# Substitutions in a minibinder against a Thermotogota 3'-5' exonuclease

The target was a 3'-5' exonuclease from Thermotogota, or possibly one domain of it.

Target sequence: MIDPASTRFIAIDTETTGLDPRKGARLTEIAAVTVLADRILEDEVFQELMNPGVSIPLSISKLTGITNEMVKGKPGIKEVLERFFAWVPREAILIFHNAPFDLSFLNHFSEKYGLEGLGNAYCDTVELWVSSQGGRCRLDEILNHLGIVLPHEMRHRAIGDALGTALAFIKLAESIGPAALKRYIHSSGAWNRRPRTW

Starting minibinder sequence: MKKKTEDEIVDEMTEHIKVILEDFKEKMSDPDNKMSEEEYFELFVEEVKKSDPDLFDEFVDYFESEEDVKDELEFLFHYYLFR

Co-folded model of the target and the binder:
Amino acid sequence: MIDPASTRFIAIDTETTGLDPRKGARLTEIAAVTVLADRILEDEVFQELMNPGVSIPLSISKLTGITNEMVKGKPGIKEVLERFFAWVPREAILIFHNAPFDLSFLNHFSEKYGLEGLGNAYCDTVELWVSSQGGRCRLDEILNHLGIVLPHEMRHRAIGDALGTALAFIKLAESIGPAALKRYIHSSGAWNRRPRTW
Amino acid sequence: MKKKTEDEIVDEMTEHIKVILEDFKEKMSDPDNKMSEEEYFELFVEEVKKSDPDLFDEFVDYFESEEDVKDELEFLFHYYLFR
């Protein structure tokens, strides 16, 4: 049984230069927001831009608001991941929106740089949503259904999407209850899954 | 006529595909749906070509190959439907 009053959940979002790290896509931003007792802990936030070491395609820059100028001079991916992994509490449960996407990048660069990856359990707001409403969908659609409003300009930046993921999680977890939530918590072993090829 | 900038081509492509993606969103949420997301992406590319072939040819001319245009469409398809 998961006790929301004593369990930290960490909502994580990444921004990238493309879809598949095995095809050369790289990380540009990572952010995380801490949830405890159904509340966001404003003092427990991670947010860093990183230099991907490659150019960011214009279509991605227009969508995320992250430009080549913004990442110039920022720390590289290895340094930011080292800081991020040290920041995440060992006993926390991670939250993603569309977990296979973010996990593919986190796993790829952990392996590339010889970093001990996160061993944390995780859940996916897409999975929680499907269990209640059916159909895979965007974070915006989940937020709209739940009556959660984020400024449009915050979407597709990591901190805004991490916040939206946290807020969606709080409402979805409340709706399904703590006993049912446990069914959607995946063990650290699921981190070894290969990313989808879509 | 004036030569389009990369910004203008990306904006036009984004607007064109948003309309098409709304239709695909409905099809993909059908509980009888048996098609993979990859199969839906291939149908989406075909619809983008068919619905405005002249605009699609502009994408190909600017990005220098149909394969490069398809890569851009794949990113936008994924982000607008799943992110």
């Amino acid at each position: 049984m998961i006790d929301p009053a004593s369990t930290r959940f960490i909502a994580i979002d990444t921004e990238t230069t493309g879809l598949d790290p095995r095809k050369g896509a790289r990380l540009t931003e990572i952010a995380a927001v801490t949830v405890l007792a159904d509340r966001i802990l404003e003092d427990e936030v991670f947010q860093e831009l990183m230099n991907p070491g490659v150019s960011i395609p214009l279509s991605i820059s227009k969508l995320t608001g992250i430009t080549n100028e913004m990442v110039k001079g920022k720390p590289g991916i290895k340094e930011v991941l080292e800081r991020f992994f040290a920041w995440v509490p060992r006993e926390a449960i991670l939250i993603f929106h569309n977990a296979p996407f973010d996990l593919s990048f986190l796993n790829h660069f952990s392996e590339k740089y010889g970093l001990e990856g996160l061993g944390n359990a995780y859940c996916d707001t897409v999975e929680l949503w499907v269990s209640s409403q059916g159909g895979r969908c965007r974070l915006d659609e989940i937020l709209n259904h739940l009556g959660i409003v984020l400024p449009h300009e915050m979407r597709h930046r990591a901190i805004g999407d991490a916040l939206g993921t946290a807020l969606a999680f709080i409402k979805l977890a409340e709706s399904i209850g703590p006993a049912a939530l446990k069914r959607y918590i995946h063990s650290s072993g699921a981190w070894n899954r290969r990313p989808r090829t879509w | 006529m004036k030569k389009k900038t990369e910004d203008e081509i990306v904006d036009e492509m984004t607007e064109h595909i948003k309309v098409i993606l709304e239709d695909f969103k409905e099809k993909m949420s059908d509980p009888d749906n048996k098609m993979s997301e990859e199969e839906y992406f291939e149908l989406f590319v075909e619809e983008v070509k068919k619905s405005d072939p002249d605009l699609f040819d502009e994408f190909v001319d600017y990005f220098e190959s149909e394969e490069d245009v398809k890569d851009e469409l794949e990113f936008l398809f994924h982000y607008y439907l799943f992110r």

All structures and binding outcomes here were predicted by computation, and none was measured.

## 1. T14L

T14L was predicted to bind far better than the start and became the running best. Thr14, in the binder's first helix, had made no lasting contact, whereas leucine lay against the target's Lys62. Lysine has a long hydrocarbon stem beneath its charge, which probably suited the larger, nonpolar neighbour.

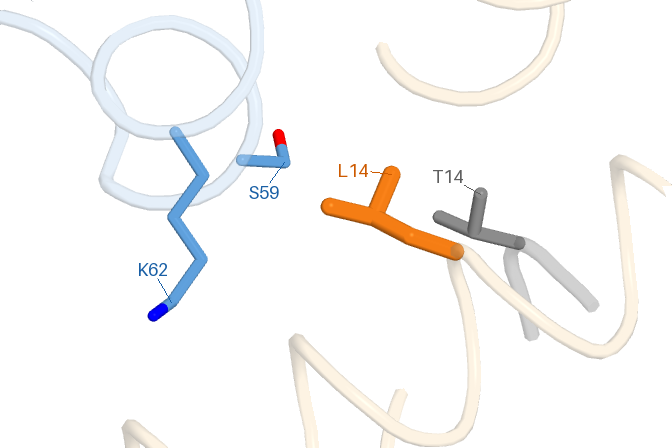
T14L near the target's Ser59 and Lys62, with the old side chain gray, the new one orange and target residues blue. Dashes in these pictures mark polar contacts in a single prediction; the discussion ignores those that don't recur across predictions.

## 2. E72T/H78A

E72T/H78A left predicted binding about the same and was not kept. In the binder's fourth helix, threonine lost Glu72's hydrogen bond to the target's Ser59. Ala78 still touched the target's Leu19 and also met its Trp198, as did the binder's Glu37, Phe41 and Glu74. These changes may have offset each other.

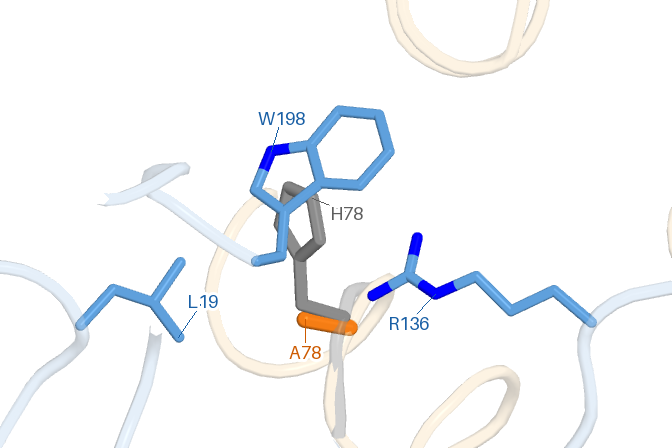
H78A beside the target's Leu19, Arg136 and Trp198.

## 3. D11K/F82Y

D11K/F82Y brought a predicted loss and was dropped. In the first helix, Asp11's salt bridge to the target's Lys62 gave way to a lysine of like charge. In the fourth, Tyr82 reached the target's Asn98, hydrogen-bonded to its Arg136 and took over the backbone bond to its Leu139 from the binder's Arg83. Either the charge reversal or this rearrangement could have been responsible.

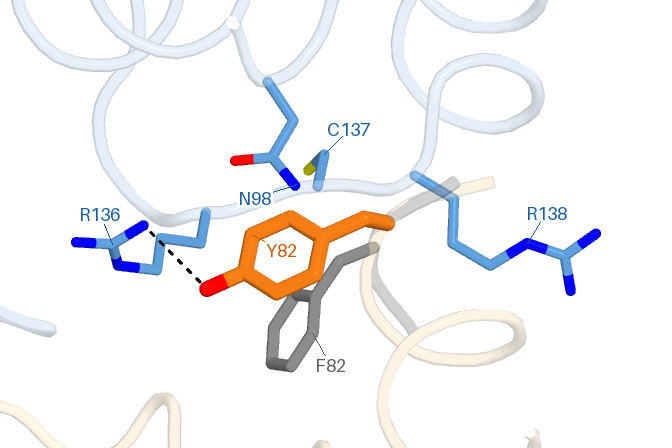
F82Y among the target's Asn98, Arg136, Cys137 and Arg138.

## 4. Y80F/R83K

By the model, Y80F/R83K was about as likely to bind as the running best, which stayed in place. Phe80 in the fourth helix remained against the target's Leu63 but lacked the backbone hydrogen bond to its Arg138. At the binder's tail, Lys83 lost touch with the target's Phe101 while preserving salt bridges to its Asp13 and Glu15. Either positive side chain seemed to suit this acidic site.

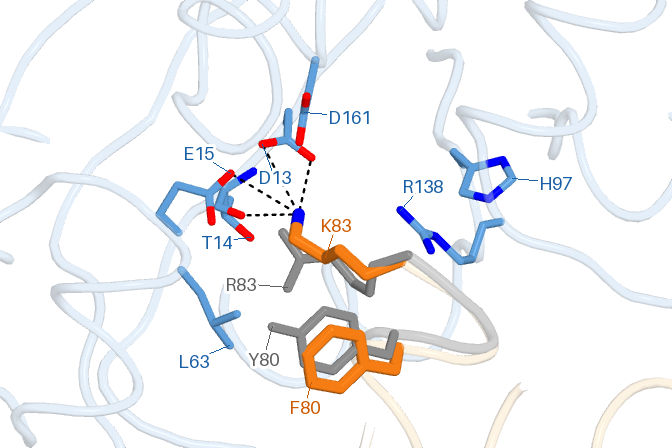
R83K and Y80F with target residues including Asp13, Glu15, Leu63 and Arg138.

## 5. F75Y/R83K

F75Y/R83K made no real difference to the prediction and was set aside. Like the phenylalanine before it, the binder's Tyr75 rested on the target's Gly18, Leu19 and Ile60, with no evident partner for its hydroxyl. The binder's Lys83 again retained the salt bridges and a hydrogen bond to the backbone of the target's Thr14.

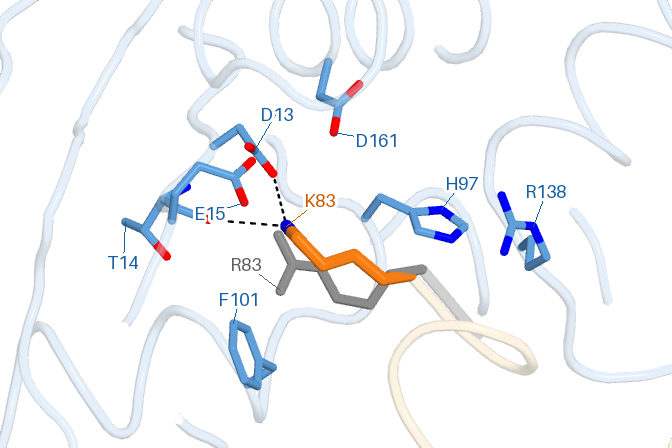
R83K near target residues including Asp13, Thr14, Glu15 and Phe101.

## 6. E37Q

With E37Q, predicted binding held level, and the running best stood. Glu37 in the binder's second helix had formed a salt bridge with the target's Arg136, while neutral glutamine found no stable partner. That bridge apparently added little, as often happens when water competes for the charges.

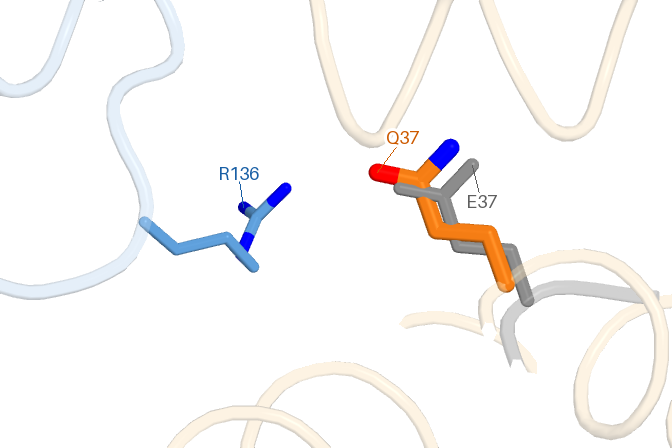
E37Q beside the target's Arg136.

## 7. Y80F

Y80F alone gave neither a predicted gain nor a loss, so tyrosine stayed. The binder's Phe80 kept both the contact with the target's Leu63 and the backbone hydrogen bond to its Arg138. Neither interaction requires a hydroxyl, which probably explained the tolerance.

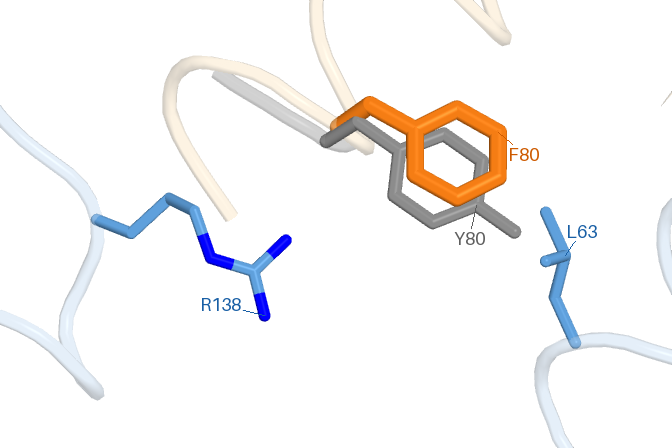
Y80F with the target's Leu63 and Arg138.

## 8. L14Y/E37F

L14Y/E37F was predicted to bind far worse and was discarded. The binder's Tyr14 still met the target's Lys62 and added a hydrogen bond to the backbone of its Ser59. The binder's Phe37 traded the salt bridge with the target's Arg136 for contact with its Trp198. Elsewhere, the binder's Phe82 left the target's Arg136, and the tail arginine left the target's Phe101 and Leu139. The bulky rings may have shifted the fit, though neither could be blamed individually.

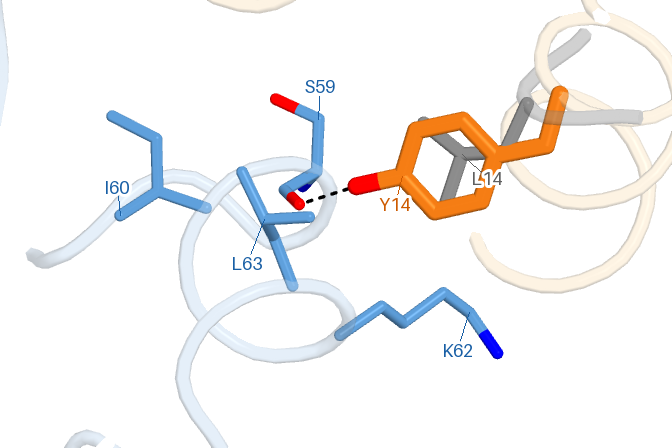
L14Y near the target's Ser59, Ile60, Lys62 and Leu63.

## 9. E72Q/L81A

The model made E72Q/L81A less likely to bind, and it was not carried forward. The binder's Gln72 preserved the hydrogen bond to the target's Ser59. Position 81, also in the fourth helix, only grazed the target's Cys137 and Arg138 as either leucine or alanine. These contacts did not explain the loss.

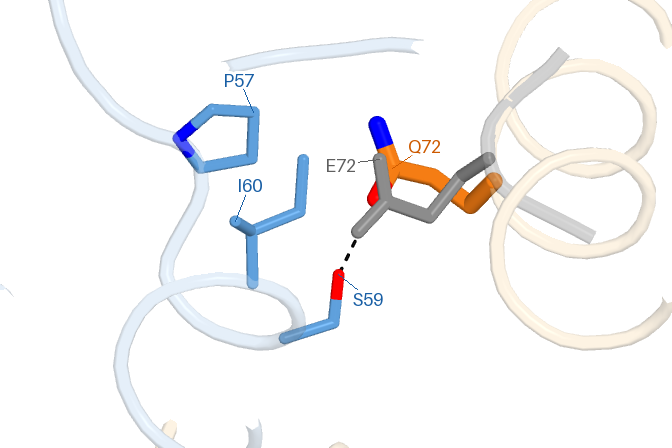
E72Q beside the target's Pro57, Ser59 and Ile60.

## 10. F75N/L76R

A large predicted loss followed F75N/L76R, leaving the running best unchanged. The binder's Phe75 had covered the target's Gly18, Leu19 and Ile60, but asparagine reached only Ile60. The binder's Leu76 had leaned on the target's Leu63, which arginine merely brushed. Together, the polar replacements probably matched this nonpolar surface poorly.

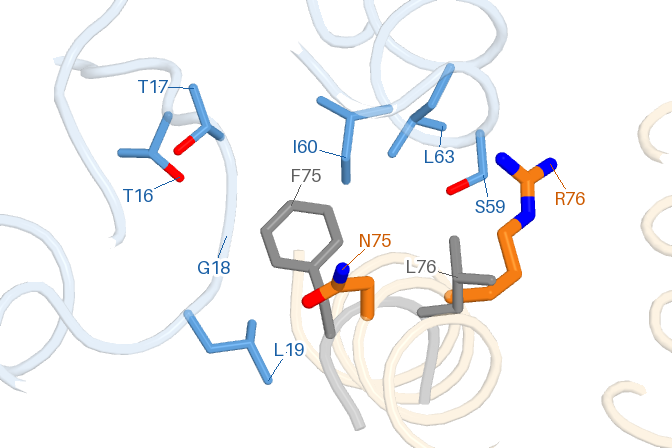
F75N and L76R with target residues including Gly18, Leu19, Ile60 and Leu63.

## 11. E72Q

On its own, E72Q was predicted to bind about as well as the running best and was not adopted. The hydrogen bond to the target's Ser59 survived without a charge. This pointed to L81A as the likely liability in design 9, perhaps because leucine supported the binder's own fold.

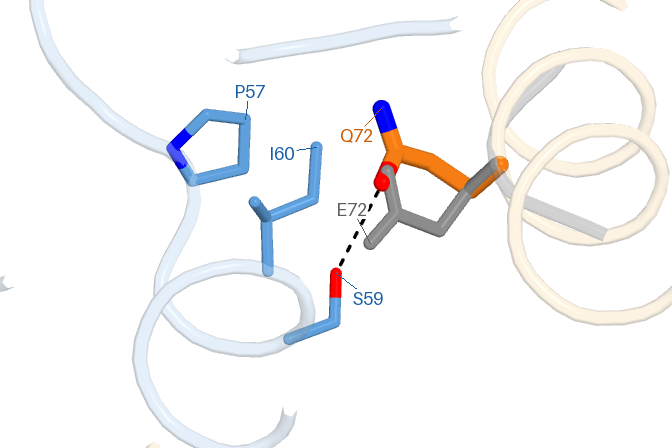
E72Q near the target's Pro57, Ser59 and Ile60.

## 12. H78F/Y79F

H78F/Y79F produced a predicted gain and joined T14L in the running best. The binder's His78 had touched only the target's Leu19, whereas phenylalanine also reached its Asn98, Phe101 and Trp198. The binder's Phe79 gave up tyrosine's hydrogen bonds to the target's Glu15 and His156 but stayed against its Leu63 and His156. The binder's Glu37 and Glu74 also engaged the target's Trp198. Filling a largely nonpolar pocket from position 78 was a plausible cause, although neither substitution was tried alone.

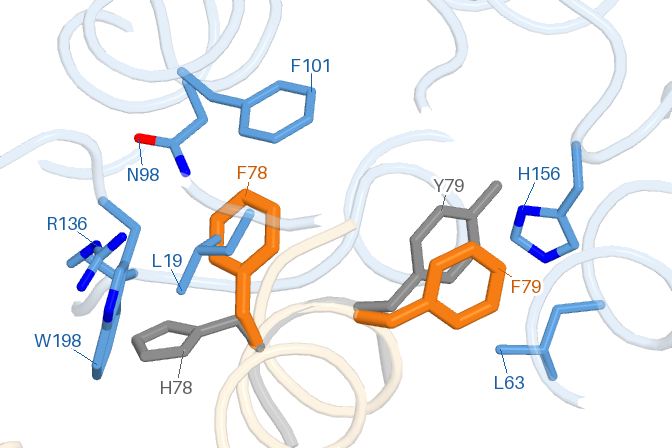
H78F and Y79F among target residues including Leu19, Leu63, Phe101, His156 and Trp198.

## 13. E74R

E74R was predicted to bind worse, so glutamate remained. Glu74 in the fourth helix had lain against the target's Leu19 and Trp198 and hydrogen-bonded to the latter; arginine scarcely reached Leu19. The salt bridge between the binder's Asp71 and the target's Lys23 also disappeared. Arginine's side chain cannot accept a hydrogen bond from tryptophan, and its charge may have been unwelcome near that lysine.

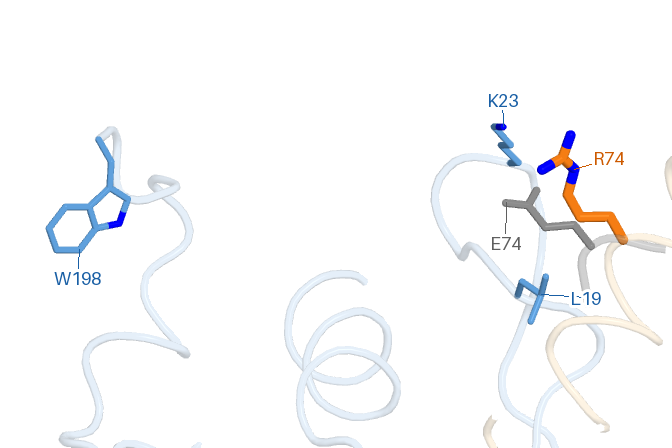
E74R with the target's Leu19, Lys23 and Trp198.

## 14. E72D/F75Y

E72D/F75Y was more likely to bind, by the model, and became the running best. The binder's shorter Asp72 kept the hydrogen bond to the target's Ser59. Its Tyr75 still covered the target's Gly18, Leu19 and Ile60, though no longer Phe101. New links appeared nearby: a salt bridge from the binder's Glu74 to the target's Lys23, and a backbone hydrogen bond between the binder's Phe79 and the target's Arg138. The helix may have settled more favorably, but the credit could not be divided, and F75Y had brought no gain alongside R83K in design 5.

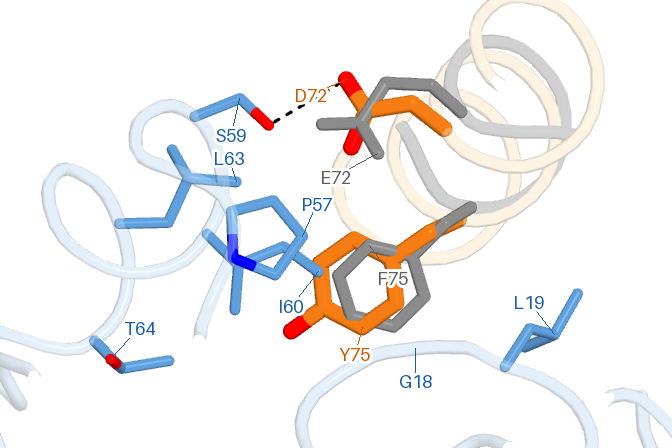
E72D and F75Y near target residues including Gly18, Leu19, Ser59 and Ile60.

## 15. F82I/R83F

F82I/R83F led to a large predicted loss and was dropped. The binder's Phe83 touched the target's Leu19 and Phe101 but forfeited the salt bridges to its Asp13 and Glu15 and the hydrogen bond to its Thr14. The binder's Ile82 stayed on the target's Arg136 while losing its His97 and Trp198. Leaving the acidic site without a positive partner was probably costly, and removing the ring at position 82 may have contributed.

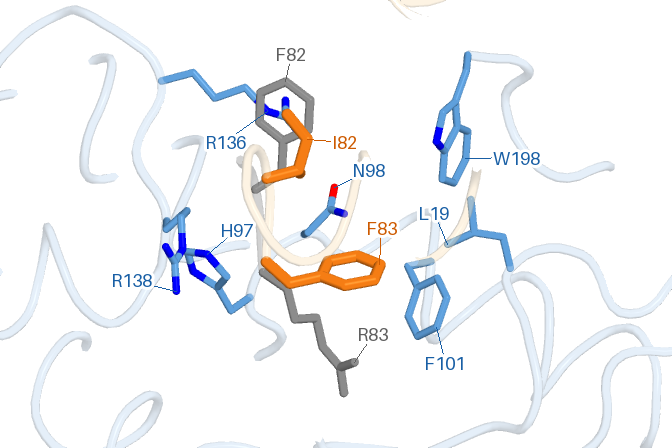
F82I and R83F with target residues including Leu19, His97, Phe101, Arg136 and Trp198.

## 16. M35L/E74R

By the model, M35L/E74R was less likely to bind, and it was set aside. Position 35, in a binder loop, had no persistent target contact before or after. The binder's Arg74 touched the target's Leu19 but lost glutamate's bonds to its Lys23 and Trp198. The resemblance to design 13 made the charge reversal the likelier cause.

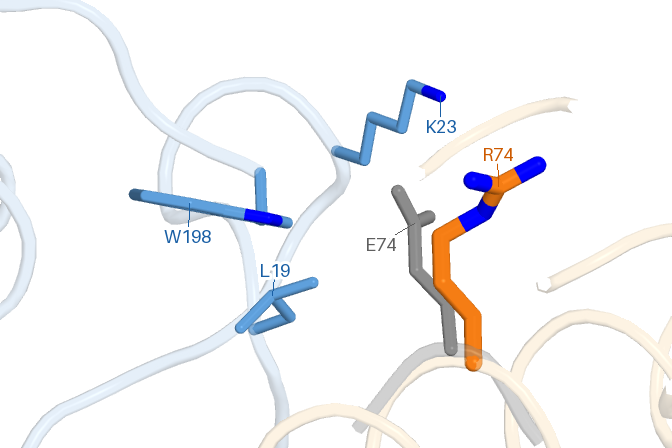
E74R beside the target's Leu19, Lys23 and Trp198.

## 17. E37D

Predicted binding was essentially unchanged by E37D, which was not kept. Despite its shorter reach, the binder's Asp37 maintained the salt bridge to the target's Arg136 and contact with its Trp198. Together with E37Q, this suggested that the position tolerated several polar side chains.

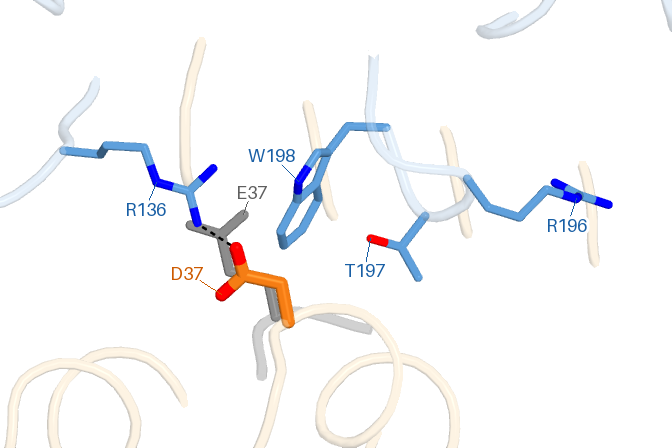
E37D near the target's Arg136, Arg196, Thr197 and Trp198.

## 18. L76I/R83K

L76I/R83K came out level with the running best in predicted binding and did not replace it. Like leucine in the running best, the binder's Ile76 only skimmed the target's Ser59 and Leu63. Its Lys83 lost the hydrogen bond to the target's Thr14 but paired with the target's Asp13, Glu15 and Asp161, again suggesting that charge mattered more than arginine's shape.

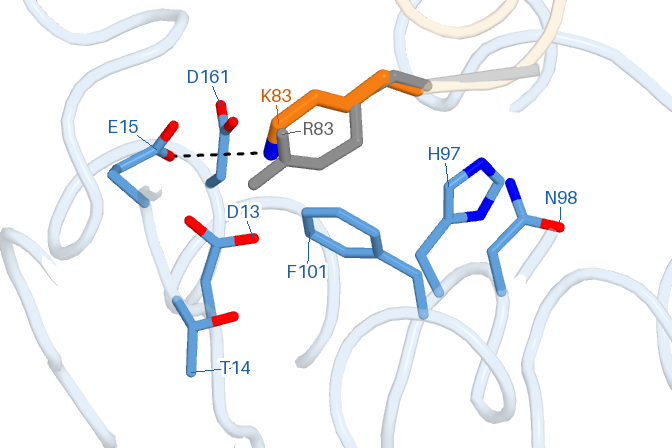
R83K among target residues including Asp13, Thr14, Glu15 and Asp161.

## The final design and what the target favored

Design 14 was the overall best. It carried T14L/E72D/F75Y/H78F/Y79F and was predicted to bind far better than the start, with a confidently modelled interface.

Final sequence: MKKKTEDEIVDEMLEHIKVILEDFKEKMSDPDNKMSEEEYFELFVEEVKKSDPDLFDEFVDYFESEEDVKDDLEYLFFFYLFR

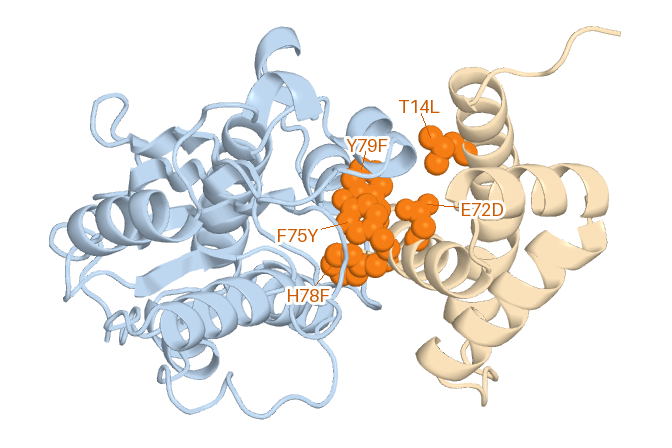
The final complex, with the target pale blue, the binder pale orange and side chains that differ from the start as orange spheres.

In the binder's first helix, the predictions favored leucine at position 14 against the target's Lys62, the only gain traced to a single substitution. The binder's Val10, Asp7 and Asp11 surrounded the same lysine, offering nonpolar contact and opposite charge.

The fourth helix and tail carried most of the interface. Here the predictions favored aromatic rings at binder positions 75, 78, 79 and 82, facing the target's Leu19, Ile60, Leu63, Phe101 and Trp198. They also favored glutamate at 74, near the target's Lys23 and Trp198, and arginine or lysine at 83, beside its Asp13 and Glu15. Binder positions 37 and 72 accepted several polar residues, with aspartate at 72 in the best design, and position 80 accepted tyrosine or phenylalanine.

The predictions argued most directly against arginine at binder position 74, and by inference against alanine at 81. On the evidence of paired substitutions only, they also disfavored lysine at 11 with tyrosine at 82, bulky rings at 14 and 37, polar residues at 75 and 76, and giving up the ring at 82 together with the positive charge at 83.